# Fitting an antibody to a Mesorhizobium DUF982 protein

The starting design is an antibody Fv that sits across the helices of a DUF982 domain-containing protein from Mesorhizobium.

Target sequence: MIDRMNIDPALYPSDLEALKRIFIQVCQEGHLIAGSPQAERLAADLVRLFQSGMNDETMLLIAARARHQDLKPTG

Starting design: VH: EVTLKESGPALVKPTQTLTLTCTFSGFSLSTSPVSVGWIRQPPGKALEWLANIWDIRNKYYNPSLKNRLTISKDTSKNQVVLTMTNMDPVDTATYYCARLILGIITVWGQGTMVTVSS VL: DIQMTQSPSSLSASVGDRVTITCLASEDIYNNLAWYQQKPGKAPKLLIYAADNLQSGVPSRFSGSGSGTDYTLTISSLQPEDFATYYCQQFSFSSSTFGGGTKVEIK

Predicted structure:
């Protein structure tokens, strides 16, 4: 199997650590269990945003908060 | 319903190569933020991380075992395969595959006991 | 390669006691540390992630603290169901290391 056939951008360890920090922060703010469907959607969004070119940690955090505030109950 | 199940030989002779397969369902490695990893636990001893795979370009190995380990995936079969060369009796352990979200283990397989002896 | 030194390796305590378990990392791990509880015959259960973030559903008597190389799990008032082995783990994508474990026995 040839690694060069994979066209997705590589995720370096430092990139993954940044995504992990943001993931943990937003999970704590939203009281999400790390293995829950809601947490999986958040993780998927972070990876997608990063691979689309958003690699600034502050912007990723802002985007993650915005995309996941709509799910909060009002009460 | 995310599941992972380990399969492979229960008994391996010293110097042989161990091949373990993790078959999973309920998720895909090609389109999600998940990785699959392997952890082992010798009887009565601590957990030891072996390897993680995110995609073909993101494979990571325990440095003390890196020369013996190879991890790969087959997304069409929903499988991750671990190969460990030159097995020794000290490698006797329960071997787990696990699903990780950004490095955090969220689901464990049931584990498979591998005994290395003559 | 990051080494995790966990102590003590075992302890006996009475219900209601405060229990403290420590992990020392060989280098700064920047709070990338998790604590797990494992009962006999079962896979481990995540208690705390990122050094001090209590996982939802885990009793508030569990807490984590520390930074740099020194990390601590505290059980403020030990309960009978807390009989288990506890592991710390530094988790990074390129490397992951577990501590040696601490077996907690209830007297």
């Amino acid at each position: 199997m040839i690694d060069r056939m994979n066209i997705d951008p590589a995720l370096y360890p430092s990139d993954l650590e940044a995504l992990k920090r943001i993931f943990i922060q937003v999970c704590q703010e939203g009281h999400l269990i790390a293995g829950s469907p809601q947490a999986e959607r958040l993780a998927a969004d972070l990876v997608r945003l990063f691979q689309s070119g958003m690699n600034d940690e502050t912007m990723l955090l802002i985007a993650a908060r915005a995309r996941h505030q709509d799910l909060k109950p009002t009460g | 319903e995310v599941t992972l199940k380990e399969s492979g030989p229960a008994l391996v002779k010293p110097t042989q190569t161990l091949t373990l397969t993790c078959t999973f369902s309920g998720f895909s490695l090609s389109t999600s933020p998940v990785s699959v990893g392997w952890i082992r636990q010798p009887p009565g001893k601590a957990l030891e991380w072996l390897a993680n795979i995110w995609d073909i370009r993101n494979k990571y190995y325990n440095p003390s075992l890196k020369n013996r380990l190879t991890i790969s995936k087959d997304t069409s079969k929903n499988q991750v395969v671990l190969t460990m060369t030159n097995m020794d009796p000290v490698d006797t352990a329960t071997y787990y595959c696990a699903r990780l979200i950004l490095g955090i283990i969220t689901v464990w397989g049931q584990g498979t006991m591998v005994t290395v002896s003559s | 390669d990051i080494q995790m030194t966990q102590s003590p390796s075992s302890l006996s305590a009475s219900v209601g006691d405060r229990v403290t378990i420590t992990c020392l990392a060989s280098e700064d791990i920047y709070n990338n540390l998790a604590w797990y509880q494992q009962k006999p015959g079962k896979a481990p259960k995540l208690l705390i992630y990122a050094a001090d973030n209590l996982q939802s559903g885990v009793p508030s008597r569990f807490s984590g603290s520390g930074s740099g190389t020194d990390y601590t799990l505290t059980i403020s008032s030990l309960q009978p169901e807390d009989f288990a082995t506890y592991y710390c783990q530094q988790f990074s994508f390129s490397s992951s290391t577990f501590g040696g474990g601490t077996k907690v026995e209830i007297k």

With each chain numbered sequentially, heavy-chain Ile101, Leu102 and Ile104 in CDR-H3 gather around target Phe23, while heavy-chain Arg99 forms a salt bridge with target Glu40. CDR-H2 meets the target loop around Leu11, and CDR-L3 lies beside target Leu16 and Lys20. Every structure and binding outcome here is computed, not measured.

## Heavy-chain R57N and light-chain F91Y

What happens when CDR-H2 loses a charge and CDR-L3 gains a hydroxyl? The variant is predicted to bind far more weakly. Heavy-chain Arg57 and light-chain Phe91 originally hydrogen-bond to target Asp8 and Lys20, respectively. The variant cannot be placed reliably, and this pairing does not separate the replacements.

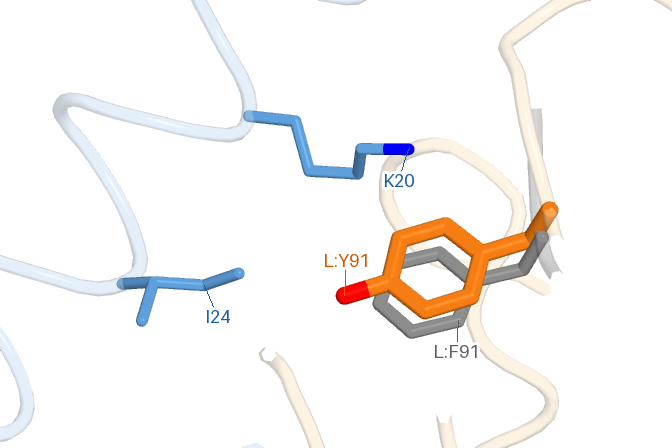
Light-chain F91Y is overlaid on the earlier pose near target Lys20 and Ile24, with the old side chain gray, the new orange and the target blue. Throughout, dashed lines are the polar contacts of just the one model drawn; a bond that most other predictions lack is treated as absent in the text.

## Light-chain F93L

Can leucine stand in for this CDR-L3 ring? The replacement is expected to reduce affinity. Phe93 rests against target Leu16, and its backbone hydrogen-bonds to target Glu17. Leucine may cover that surface less well, though its placement is uncertain.

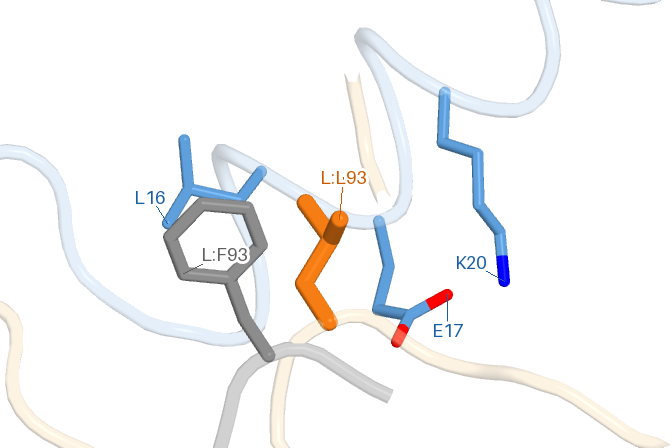
Light-chain F93L appears with target Leu16, Glu17 and Lys20.

## Heavy-chain R57N

What does R57N do alone? The modelled interface deteriorates sharply. Arg57 touches target Ala10 and hydrogen-bonds to the backbone of Asp8. No dependable pose emerges for asparagine, which may lack the reach or charge to suit this acidic stretch.

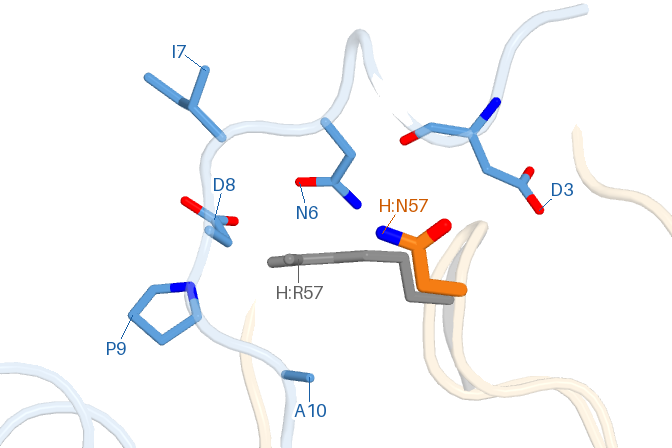
Heavy-chain R57N is overlaid on the earlier pose near target Asn6, Asp8 and Ala10.

## Heavy-chain L102F and light-chain Q55E

How about a ring in CDR-H3 and an acid in CDR-L2? The pair is predicted to boost binding, and both are carried forward. Heavy-chain Phe102 keeps leucine's contacts with target Leu19, Lys20, Phe23 and Ala43, perhaps filling that largely hydrophobic pocket better. Light-chain Gln55 only grazes target Ile33 and Ala34, whereas Glu55 settles against both and hydrogen-bonds to the Ala34 backbone. Some heavy-chain contacts lapse elsewhere, and neither replacement can claim sole credit.

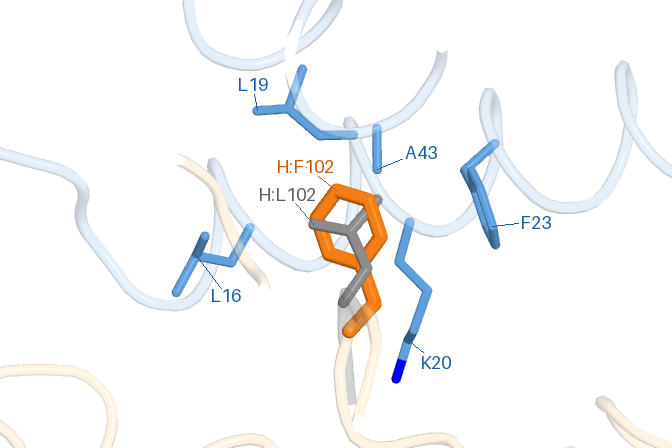
Heavy-chain L102F appears with target Leu19, Lys20, Phe23 and Ala43.

## Heavy-chain P33V and N58D

What follows from valine in CDR-H1 and aspartate in CDR-H2? Predicted binding is much weaker than for the best design so far. Pro33 lies against target Ala43 and Val47, while Asn58 now has no lasting contact. Proline's rigidity may matter, but the variant's pose is too uncertain to tell.

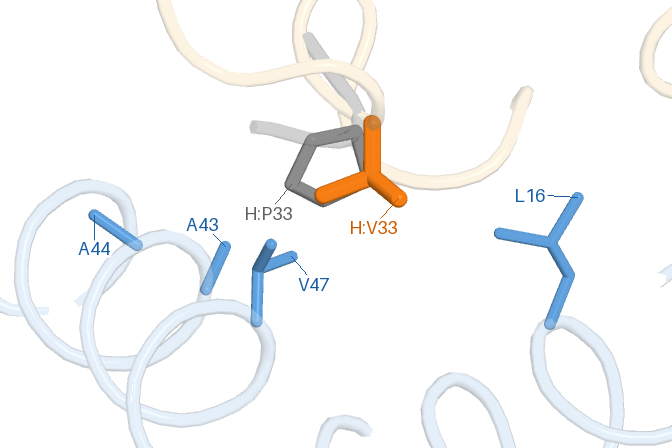
Heavy-chain P33V appears with target Ala43, Ala44 and Val47.

## Light-chain Y49R

Does arginine suit this framework position? It is expected to reduce affinity greatly. Tyr49 leans on target Ile24, whereas Arg49 merely brushes target Cys27, Leu32 and Ala34. The pose shifts, and light-chain Asn53 loses target Gln28. This nonpolar patch probably prefers a ring to a charge.

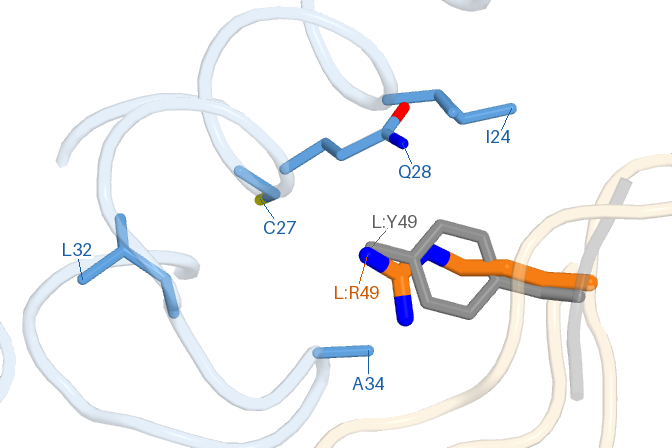
Light-chain Y49R appears with target Ile24, Cys27, Leu32 and Ala34.

## Heavy-chain N58D and I104T

What if N58D accompanies a threonine in CDR-H3? The modelled interface deteriorates badly, leaving no trustworthy pose. Beforehand, Asn58 has no stable partner and Ile104 only skims target Ile24, so the contacts do not explain the loss.

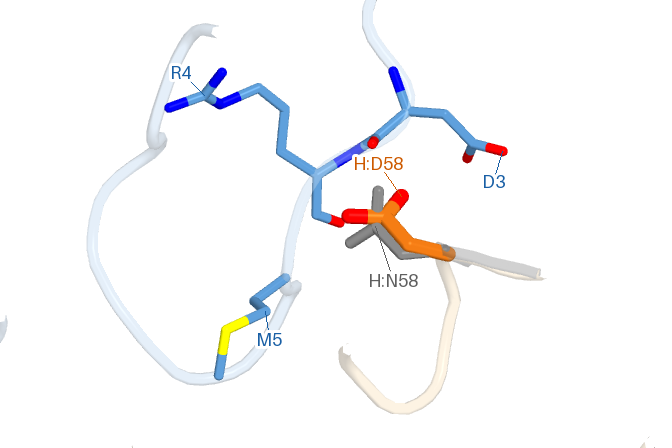
Heavy-chain N58D is overlaid on the earlier pose near target Asp3, Arg4 and Met5.

## Heavy-chain R57Y and F102Y

How do two tyrosines fare? They are predicted to diminish binding severely. Arg57 now touches target Asn6, and Phe102 occupies the pocket by target Phe23. Burying a hydroxyl there could be costly, but the pose is unresolved and either replacement may be responsible.

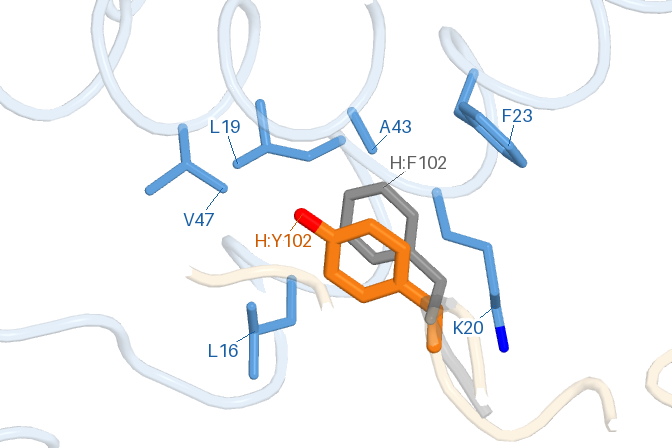
Heavy-chain F102Y is overlaid on the earlier pose near target Leu19, Phe23 and Ala43.

## Heavy-chain S32I and I101Y

What does extra bulk in CDR-H1 and CDR-H3 bring? This variant is predicted to bind much more weakly. Ser32 meets target Ala44, and Ile101 meets target Phe23 and Glu40. Crowding is plausible, although no reliable pose confirms it.

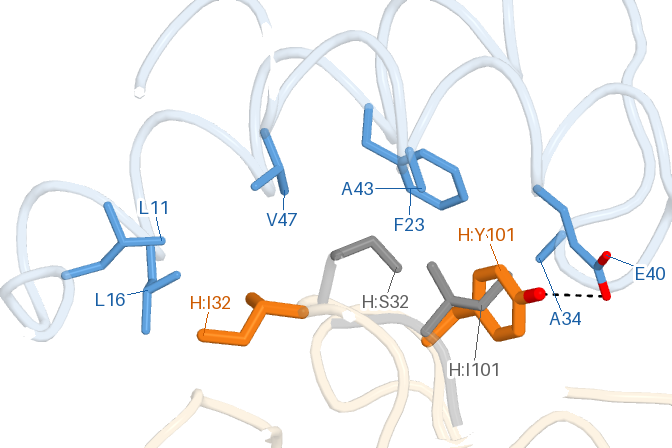
Heavy-chain I101Y and S32I appear with target Phe23, Glu40, Ala43 and Val47.

## Heavy-chain V34S

Does a small polar residue in CDR-H1 make a difference? It is expected to enhance affinity and joins the best design so far. Val34 scarcely reaches target Glu40, and Ser34 makes no persistent contact, so direct contacts leave the gain unexplained.

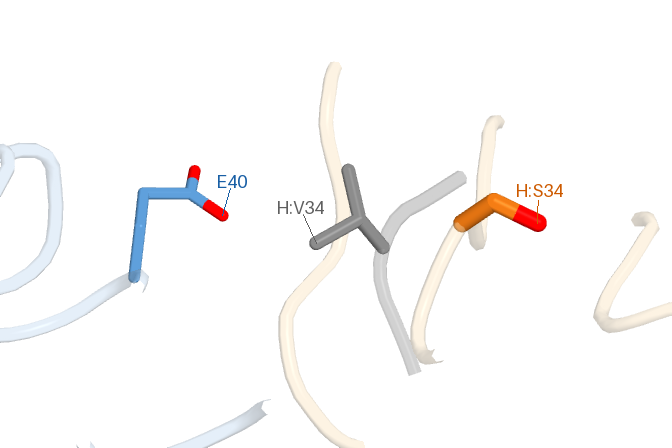
Heavy-chain V34S appears with target Glu40.

## Heavy-chain I101L and G103E

What if CDR-H3 takes a leucine and a glutamate? The modelled interface improves, and both replacements stay. Leu101 retains isoleucine's contacts with target Phe23, Glu40 and Ala43 and adds Ala39, so its branching may fit better. Position 103 has no regular partner before or after.

Meanwhile, light-chain Tyr49 reaches target Cys27, and light-chain Ala50 and Asp52 gain hydrogen bonds to target Gln28. The credit belongs to the pair.

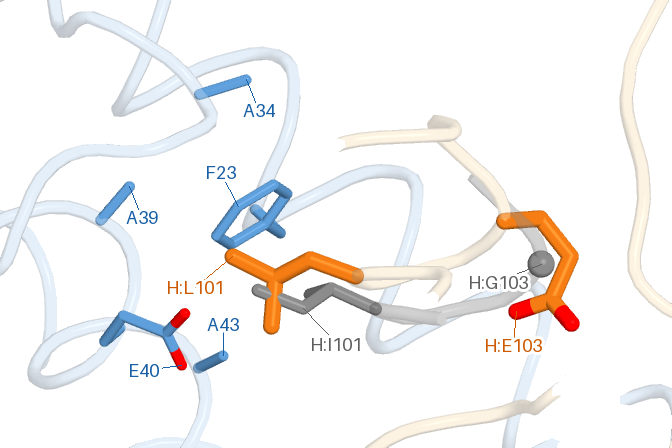
Heavy-chain I101L and G103E appear with target Phe23, Ala39, Glu40 and Ala43.

## Light-chain F93Y

How much does one hydroxyl in CDR-L3 matter? It is predicted to diminish binding greatly. Tyr93 keeps phenylalanine's contacts with target Leu16, Glu17 and Lys20, so these offer no explanation. Contacts elsewhere come and go, and the losses may contribute: light-chain Tyr49 leaves target Ile24, and light-chain Asn53 loses its hydrogen bond to target Leu32.

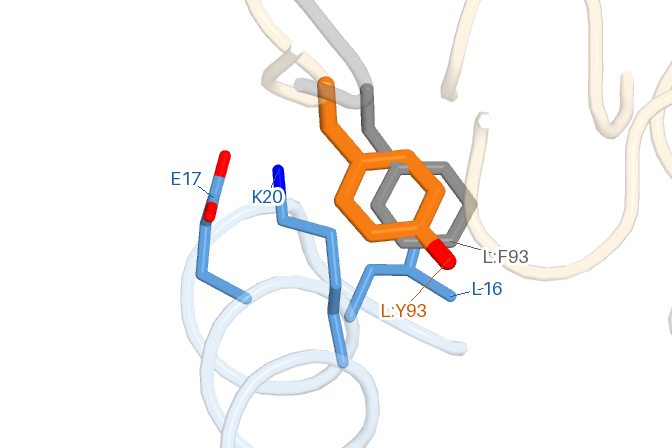
Light-chain F93Y appears with target Leu16, Glu17 and Lys20.

## Heavy-chain R57N and light-chain N53V

How does R57N behave alongside a valine in CDR-L2? The variant is predicted to bind more weakly. Heavy-chain position 57 loses its faint touch on target Ala10. Light-chain Val53, whose side chain cannot hydrogen-bond, trades the bond to the target's Leu32 backbone for contact with Gln28.

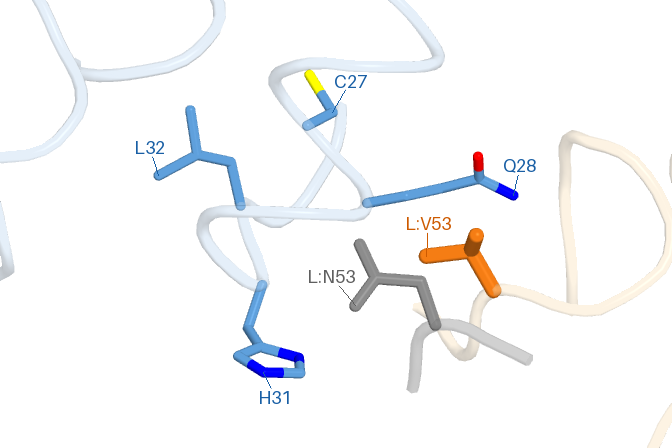
Light-chain N53V appears with target Gln28 and Leu32.

## Heavy-chain D55G and I56E

What if a negative charge moves one place along CDR-H2? The pair is expected to reduce affinity. Neither position holds the target before or after, yet heavy-chain Pro33 loses target Val47, and light-chain Asp52 and Asn53 lose their hydrogen bonds. The effect seems indirect, perhaps through a looser loop.

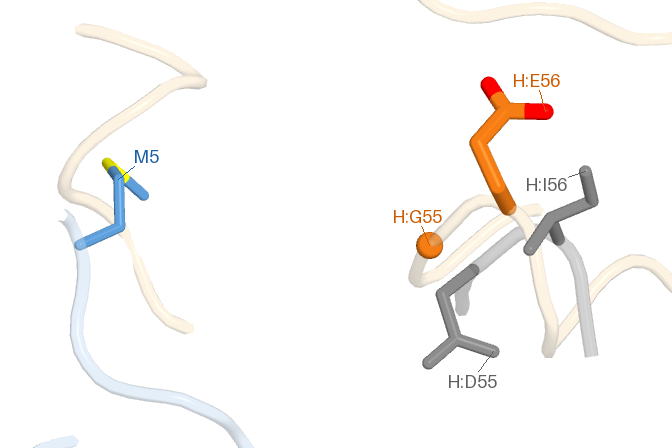
Heavy-chain I56E and D55G appear with target Met5.

## Heavy-chain I56E and light-chain N53V

What do these two do together? Predicted binding is essentially unchanged, and neither is kept. Heavy-chain position 56 stays disengaged, while light-chain Val53 again swaps target Leu32 for Gln28. This suggests, without proving, that heavy-chain R57N and D55G drive the preceding two losses.

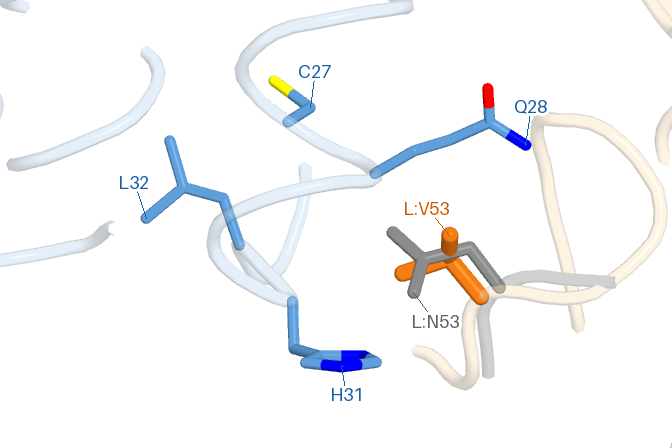
Light-chain N53V appears with target Cys27, Gln28, His31 and Leu32.

## The design with all retained replacements

The overall best carries heavy-chain V34S, I101L, L102F and G103E with light-chain Q55E. It is predicted to bind far more tightly than the start, with moderate confidence in the modelled interface.

Final design: VH: EVTLKESGPALVKPTQTLTLTCTFSGFSLSTSPSSVGWIRQPPGKALEWLANIWDIRNKYYNPSLKNRLTISKDTSKNQVVLTMTNMDPVDTATYYCARLLFEIITVWGQGTMVTVSS VL: DIQMTQSPSSLSASVGDRVTITCLASEDIYNNLAWYQQKPGKAPKLLIYAADNLESGVPSRFSGSGSGTDYTLTISSLQPEDFATYYCQQFSFSSSTFGGGTKVEIK

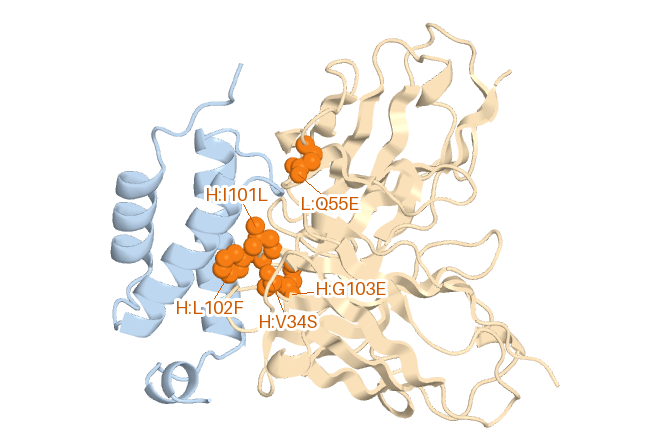
The final complex shows the target in pale blue, the binder in pale orange and the replaced side chains as orange spheres.

What, then, does this target want? The predictions favor hydrophobic side chains around target Phe23 and Ala43, supplied by heavy-chain Leu101 and Phe102, with heavy-chain Arg99 opposite target Glu40 and serine at heavy-chain position 34. On the light chain, they favor Phe93 against target Leu16, Tyr49 against Ile24, and polar Asp52 and Glu55 bonding to target Gln28 and the Ala34 backbone.

They disfavor leucine or tyrosine at light-chain 93, arginine at light-chain 49 and asparagine at heavy-chain 57. Light-chain F91Y and heavy-chain S32I, P33V, D55G, R57Y, N58D, I101Y, F102Y and I104T also warrant caution, though each is tested only in a pair.